The starting design is a helical minibinder of 84 residues, modelled against an ASCH domain-containing protein from an unclassified Arthrobacter.

Target sequence: MTYYTGSQAAAGQGGVLISIRTRFVRAILDGSKTFELRRKVPRHAAGLDIIVYSSGGDKAIVARAKVSEVATGTPEAIWNQFEIHLGVTRKEFDDYFLGAEVAHALKLENVTASQRPVPLTELRTDHGLEPPQSWRYLQADSYARLLATVNEDHSSH

Starting binder sequence: EEITEEEYLEQQRLRKEVRKEARELFKKPKLDSSDKEKLRKIVRKLMKRGFTEMQIMNELQGKDNLPEYGVDAILDFIEEEEKQ

Predicted starting complex, target first:
Amino acid sequence: MTYYTGSQAAAGQGGVLISIRTRFVRAILDGSKTFELRRKVPRHAAGLDIIVYSSGGDKAIVARAKVSEVATGTPEAIWNQFEIHLGVTRKEFDDYFLGAEVAHALKLENVTASQRPVPLTELRTDHGLEPPQSWRYLQADSYARLLATVNEDHSSH
Amino acid sequence: EEITEEEYLEQQRLRKEVRKEARELFKKPKLDSSDKEKLRKIVRKLMKRGFTEMQIMNELQGKDNLPEYGVDAILDFIEEEEKQ
Repeated sequence: MTYYTGSQAAAGQGGVLISIRTRFVRAILDGSKTFELRRKVPRHAAGLDIIVYSSGGDKAIVARAKVSEVATGTPEAIWNQFEIHLGVTRKEFDDYFLGAEVAHALKLENVTASQRPVPLTELRTDHGLEPPQSWRYLQADSYARLLATVNEDHSSH
Repeated sequence: EEITEEEYLEQQRLRKEVRKEARELFKKPKLDSSDKEKLRKIVRKLMKRGFTEMQIMNELQGKDNLPEYGVDAILDFIEEEEKQ
């Protein structure tokens, strides 16, 4: 009997589920916010596919994107370089990074609104997932299933 | 890549063991130094078997989200191990 593992090559097909407040998701979708801010990110985040859970108002998965670049620096350096693309006020930025020595800015590209949002109840019951506080990895099967659901259109036809 | 049946079963045993250990560690509100050393060993075992950061995180979180301190610790230990 010969066994094969799901090697690192196959494991690279997963993605990230990221929670973003509805106000900022709207700015991402209209293109006014092109960088997402985090204190901690996946160590090799550039190139990752993300599925966006809109927290607060929408309470649903509503979009997907690719992280094309990651900028890392002090909070002040990140603000000075990217402020007009962050979609936050200086006070919001300072409050978020209070006490932090490092900030990450994730450039989002290929932003696509979901054809059919995935409500929180469906995420829990059909996918067995709870929205993360910040972000979490998804295994390849979970990612593929969510992506297929997000890309479903037209079931109302 | 091809592995023997014995290697496959050993890997499955290891995965079950580390999942159980991690769940016990993350029931606490924080990790003391002994807990941190246990988690470091888990991360090291998985990295030595070629698990990527994504695979390690997925292995240890399962269906439940990790607490934020857990995510931070795992990422730190991965970085630490890569420097060796």

The binder's helix 3 lies against target Tyr137, and the following loop reaches target Arg136 and the stretch from Glu130 to Pro132. Helix 4 covers target Trp135 and offers acidic side chains to target Lys40 and Arg43, while the two chains also meet near their N-termini. All structures and binding outcomes here are computational estimates, and none has been measured. Mutations are always in the binder, and each trial is compared with the parent sequence, the best design up to that point.

## Trial 1

K63E+E68D+E82M is predicted to impair binding severely. In the parent, loop residue Lys63 hydrogen-bonds through its backbone to target Arg136. On helix 4, Glu68 grazes target Arg39 and Gln133, and Glu82 forms a salt bridge with target Arg43. Methionine cannot keep that bridge, but the variant has no reliable pose, so the cause stays open.

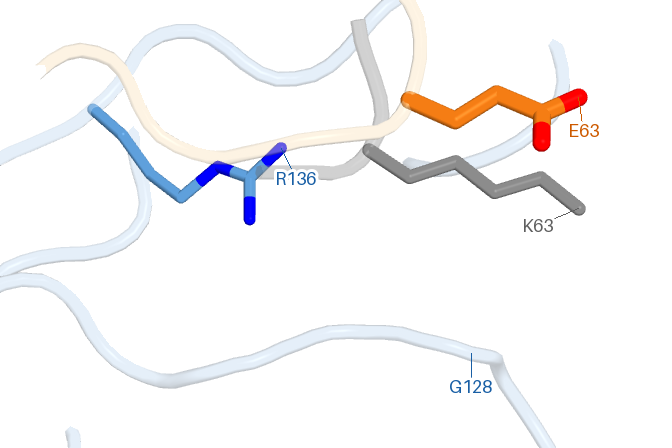
K63E near target Gly128 and Arg136, with the old side chain gray, the new one orange and target residues blue. Dashes in these pictures mark polar contacts in a single prediction; the text counts only contacts that most of the models share.

## Trial 2

M54W+N65W+D72Y is computed to be strongly unfavorable. Aromatic rings replace Met54 on helix 3 (against target Gly14 and Tyr137), Asn65 in the loop (hydrogen-bonded to target Glu130, Pro131 and Arg136) and Asp72 on helix 4 (against target Lys40). Crowding is plausible, though the variant cannot be placed with confidence.

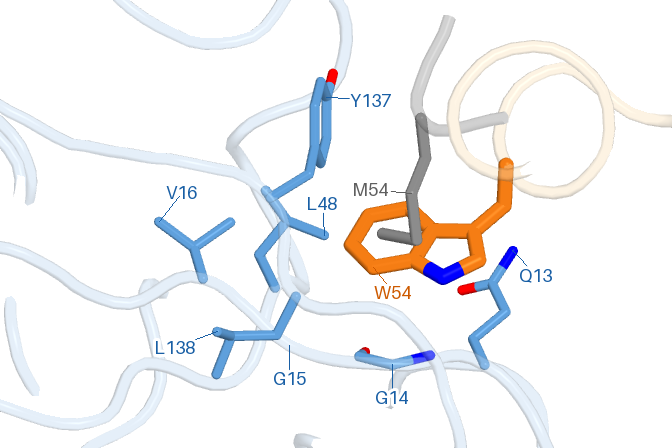
M54W with target Gly14, Tyr137 and neighboring residues.

## Trial 3

The loop pair K63P+N65F is predicted to impair binding. Proline restricts the backbone where it bonds to target Arg136, and phenylalanine cannot make Asn65's side-chain hydrogen bonds. Either could matter, and the pose is too uncertain to say which.

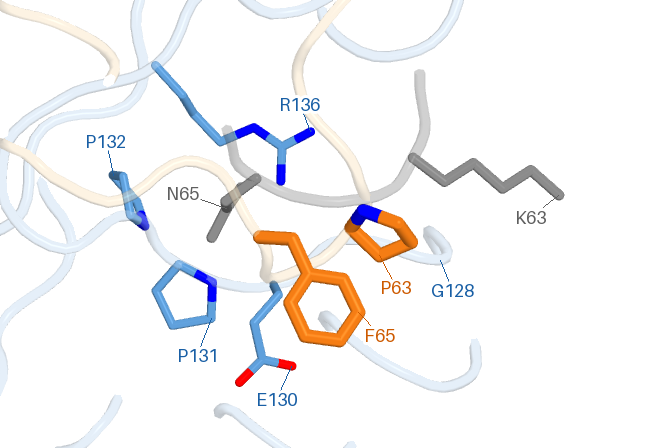
K63P and N65F beside target Glu130, Pro131, Pro132 and Arg136.

## Trial 4

Y8L, on helix 1, is predicted to improve binding. Binder Tyr8 rests against target Tyr3, whereas leucine has no persistent partner on the target. The aromatic contact appears dispensable, although its loss does not explain the gain. Y8L enters the parent sequence.

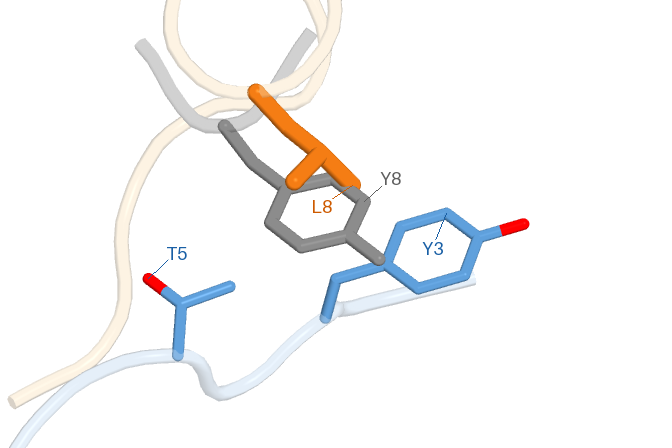
Y8L near target Tyr3 and Thr5.

## Trial 5

On helix 4, L75V is computed to be unfavorable. Leu75 fits against target Arg43 and Trp135, while valine only brushes Lys40, Val41 and Trp135. The shorter side chain probably lacks the reach for close hydrophobic contact with the indole.

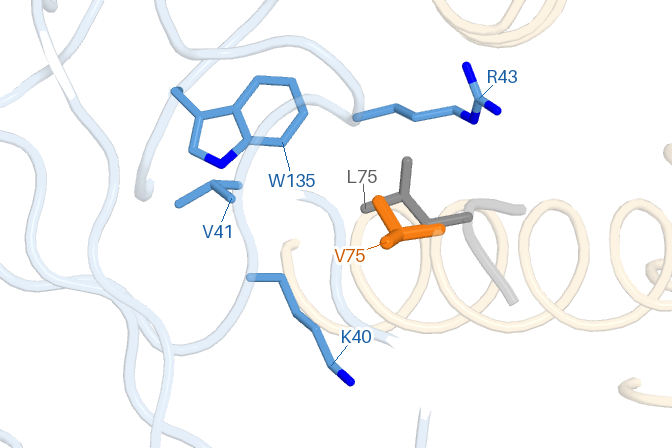
L75V among target Lys40, Val41, Arg43 and Trp135.

## Trial 6

N58A is predicted to impair binding greatly. Asn58, on helix 3, lies against target Tyr137 and Gln139, and the alanine variant yields no dependable pose. A methyl group is probably too small to fill this part of the interface.

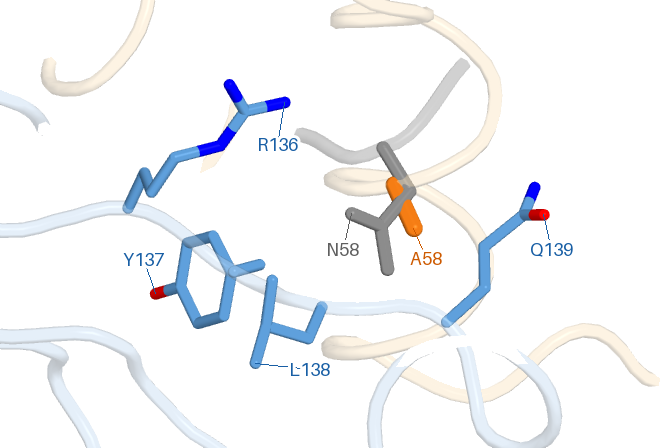
N58A beside the target segment from Arg136 to Gln139.

## Trial 7

I3L+N58L+N65S is computed to be favorable. Leu58, similar in size to asparagine but nonpolar, keeps target Tyr137 and Gln139 and adds Leu138. In the loop, Ser65 retains the hydrogen bond to the target Pro131 backbone and still touches Pro132 and Arg136, but drops the bonds to Glu130 and Arg136. Near the N-terminus, Leu3 gives up isoleucine's contact with target Thr5.

The pose shifts, bringing binder Glu68 against target Ser134, while binder Met54 and Gln61 stop packing against target Gly14 and Arg136, respectively. Better hydrophobic contact at position 58 is a reasonable explanation, but it is not isolated. All three mutations carry forward.

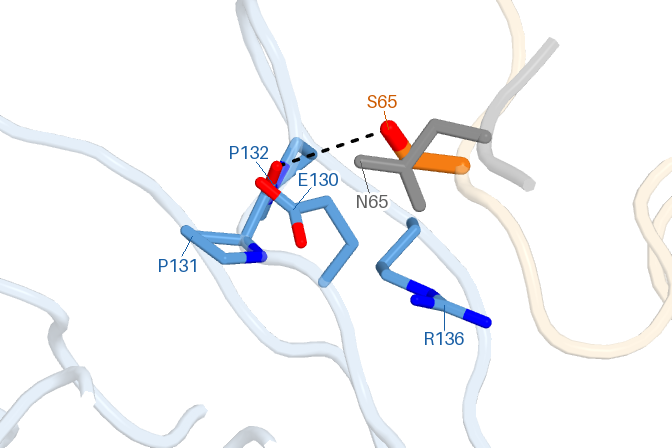
N65S with target Glu130, Pro131, Pro132 and Arg136.

## Trial 8

Q55F+D64E+S65D is predicted to impair binding. On helix 3, position 55 exchanges packing against target Tyr4 for a glancing contact with Gln8. In the loop, Glu64 stays marginal to target Arg136, while Asp65 forms a salt bridge with it and hydrogen-bonds to the backbone of Gln133 instead of Pro131. Binder Glu68 loses target Ser134. The new salt bridge apparently does not offset the other changes.

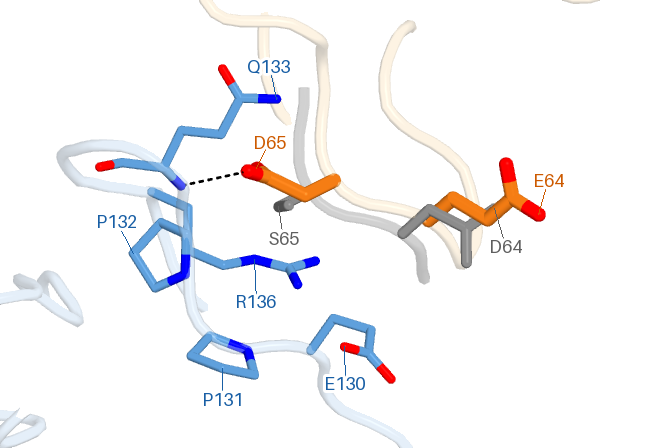
S65D and D64E near target Pro131, Pro132, Gln133 and Arg136.

## Trial 9

S33E+M54P is predicted to improve binding. Position 33, on helix 2, has no lasting target contact before or after. Pro54 touches target Tyr137 as methionine does, and binder Ser65 loses its bond to target Pro131. The contacts do not explain the gain, though proline may steady the first turn of helix 3, where it is usually tolerated. Both mutations join the parent sequence.

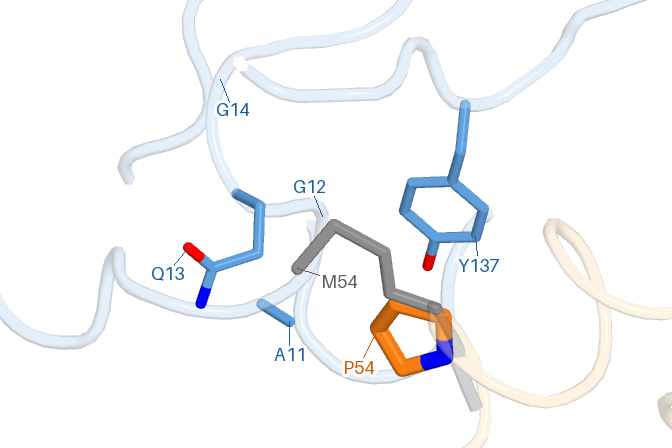
M54P with target Tyr137 and the stretch from Ala11 to Gly14.

## Trial 10

L58M+D64N+E68Q is computed to be unfavorable. Met58 keeps target Tyr137 and Gln139 but trades Leu138 for Gln13, and Asn64 only skims target Glu130 and Arg136. In the current parent, Glu68 forms a salt bridge with target Arg39, packs against Gln133 and Ser134, and hydrogen-bonds through its backbone to Gln133. Neutral glutamine keeps only that backbone bond. These losses may outweigh the restored bond from binder Ser65 to target Pro131.

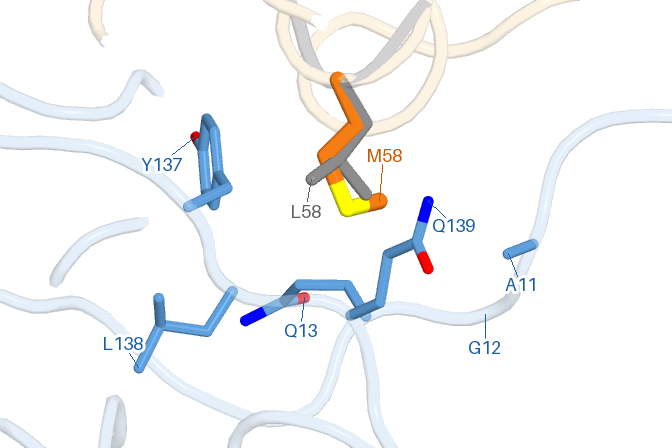
L58M near target Gln13, Tyr137, Leu138 and Gln139, with the old binder laid onto the new pose.

## Trial 11

A large impairment of binding is predicted for E53V+P54G+E82R. Glu53, on helix 3, hydrogen-bonds to target Tyr137 and the Arg43 backbone, which valine's side chain cannot do. Glycine removes the proline ring from Tyr137, and Arg82 turns a salt bridge with Arg43 into a potential repulsion. With no trustworthy pose, these effects cannot be separated.

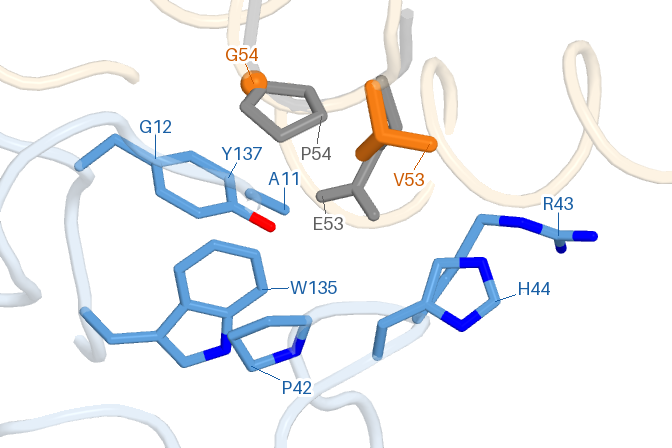
E53V and P54G near target Arg43, Trp135 and Tyr137, with the variant laid onto the earlier design's pose.

## Trial 12

L58F is computed to be highly unfavorable. Phenylalanine touches the same target residues as leucine, Tyr137, Leu138 and Gln139, but binder Gln61 loses its hydrogen bond to the target Tyr137 backbone. The ring may be too bulky to let helix 3 sit close against the strand.

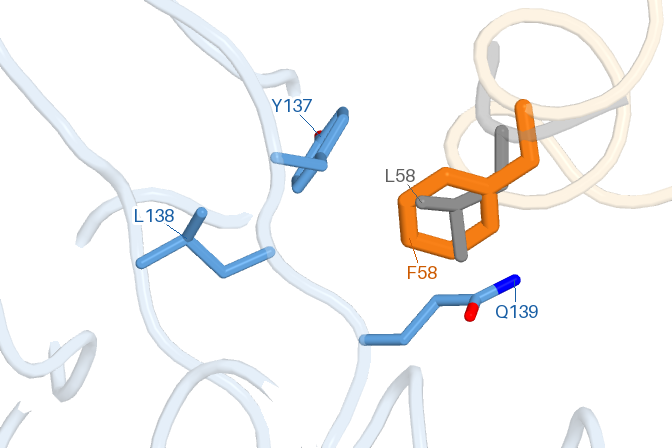
L58F against target Tyr137, Leu138 and Gln139.

## Trial 13

E53R+Q61M+G62L is predicted to impair binding sharply, and the model finds no convincing placement. Arg53 brings positive charge beside target Arg43, Met61 cannot make glutamine's hydrogen bond to the target Tyr137 backbone, and Leu62 replaces a flexible loop glycine at the edge of target Arg136. Any of these could contribute.

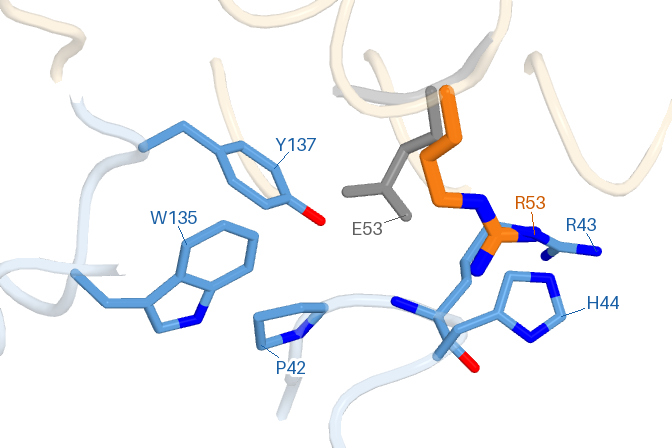
E53R near target Arg43, Trp135 and Tyr137, with the variant laid onto the earlier design's pose.

## Trial 14

G62N+K63R+V71I is computed to be unfavorable. Both loop positions go from faint contact with target Arg136 to backbone hydrogen bonds with it, and Arg63 also bonds to the target Gly128 backbone. On helix 4, Ile71 meets target Trp135 as valine does. The pose shifts, so that binder Gln61 gains packing against target Arg136, Ser65 loses it, and Glu68 loses packing against target Gln133. The extra loop bonds may come at the expense of the overall fit.

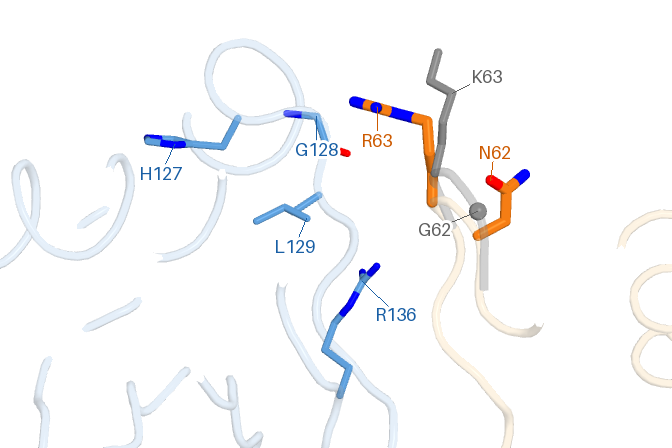
K63R and G62N near target Gly128 and Arg136.

## Trial 15

L58V is predicted to impair binding. Valine still meets target Tyr137 and Gln139 but misses Leu138, and binder Glu68 no longer packs against target Gln133. Alongside the alanine and phenylalanine results, this suggests a site with a narrow tolerance for size and shape.

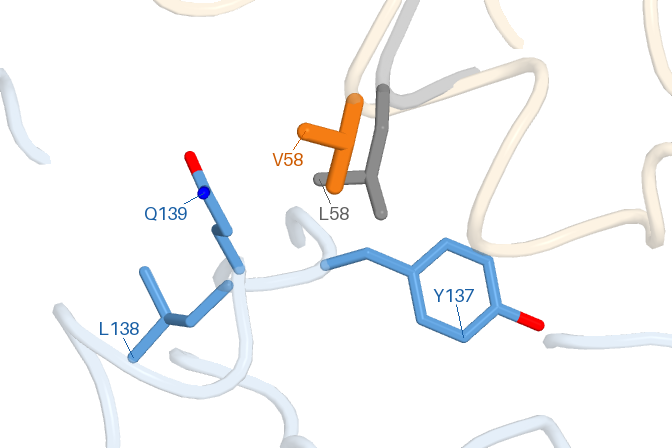
L58V beside target Tyr137, Leu138 and Gln139.

## Trial 16

On helix 4, E68R+V71Y+I78V is computed to be unfavorable. Arg68 holds target Gln133 and Ser134, even adding a hydrogen bond to the Gln133 backbone, but forfeits the salt bridge with Arg39. Tyr71 lies against target Arg136 rather than Trp135, while Val78 keeps isoleucine's contact with target Arg43. Binder Lys63 gains a backbone bond to target Arg136, which presumably cannot repay the charge reversal and the lost tryptophan contact.

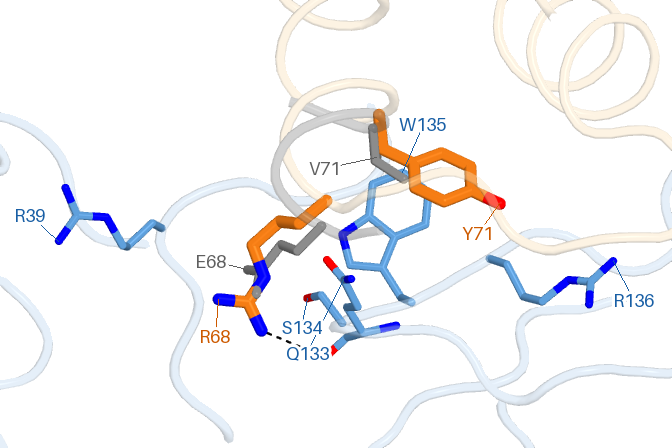
E68R and V71Y with target Arg39, Gln133, Ser134, Trp135 and Arg136.

## Trial 17

P54M+E68D is predicted to impair binding. The restored methionine still touches target Tyr137. Asp68 keeps both the negative charge and target Gln133, but loses the Arg39 salt bridge and the Ser134 contact, and the pose shifts. Aspartate may simply be too short, although removing the proline could also matter.

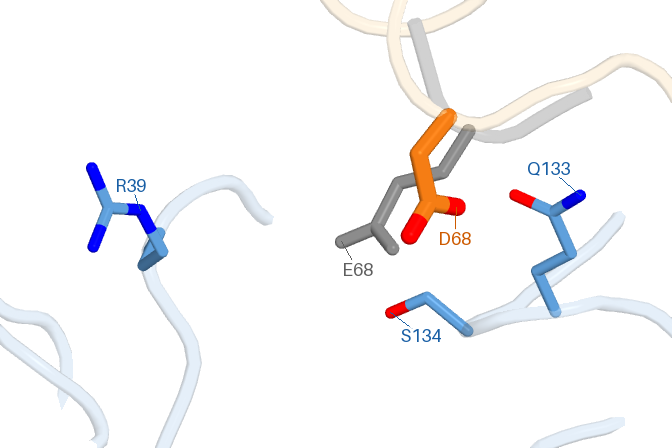
E68D near target Arg39, Gln133 and Ser134.

## Trial 18

D64W+S65T+E68G is computed to be unfavorable. Trp64 stays peripheral to target Arg136, and Thr65 only grazes target Pro132, Arg136 and their neighbors, where serine makes firm contact. Gly68 retains just the backbone bond to target Gln133. Losing the glutamate side chain, possibly with some loosening of helix 4, is a likely contributor.

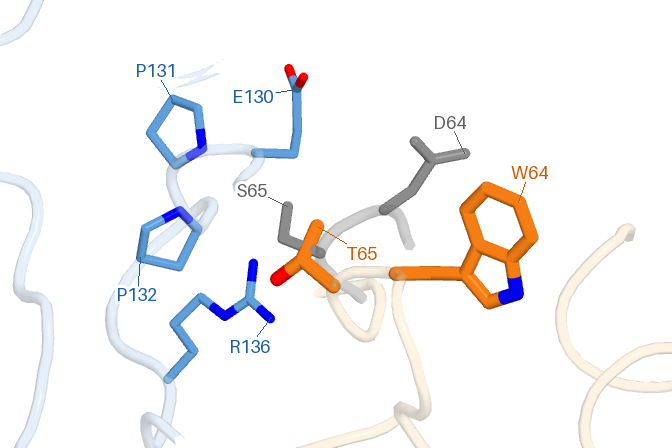
S65T and D64W beside target Glu130, Pro131, Pro132 and Arg136.

## What this target wants

The best design comes from trial 9 and carries I3L+Y8L+S33E+M54P+N58L+N65S. Its interface is confidently modelled, and it is predicted to bind far better than the start.

Final binder sequence: EELTEEELLEQQRLRKEVRKEARELFKKPKLDESDKEKLRKIVRKLMKRGFTEPQIMLELQGKDSLPEYGVDAILDFIEEEEKQ

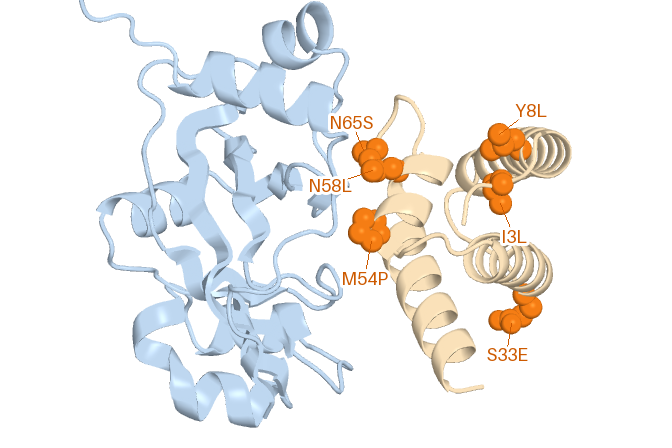
The whole final complex, with the target pale blue, the binder pale orange and side chains that differ from the start as orange spheres.

The predictions favor a binder that covers target Trp135 and Tyr137 with nonpolar side chains of moderate size. Single mutations give the clearest evidence: leucine at binder position 58, against target Tyr137, Leu138 and Gln139, does better than valine or phenylalanine, and leucine at 75, against Trp135, does better than valine. Binder Pro54, Met57 and Val71 complete this surface, while Glu53 and Gln61 hydrogen-bond to target Tyr137. The N-terminal contacts of binder positions 3 and 8 appear unnecessary.

Around this patch, the models favor acidic residues facing the target's basic loop: binder Glu68 with target Arg39, Asp76 with Lys40, and Glu82 with Arg43. A small polar residue such as serine suits binder position 65, beside target Pro132 and Arg136. These preferences are less certain, since positions 65, 68 and 82 change only in combinations and Asp76 is never varied.

The predictions argue against shrinking either leucine or putting phenylalanine at 58 and, more tentatively, against removing or reversing the acidic charges, shortening Glu68, or adding bulk to the loop after helix 3. Extra hydrogen bonds or a salt bridge from that loop do not bring a predicted gain when contacts on helix 4 are lost.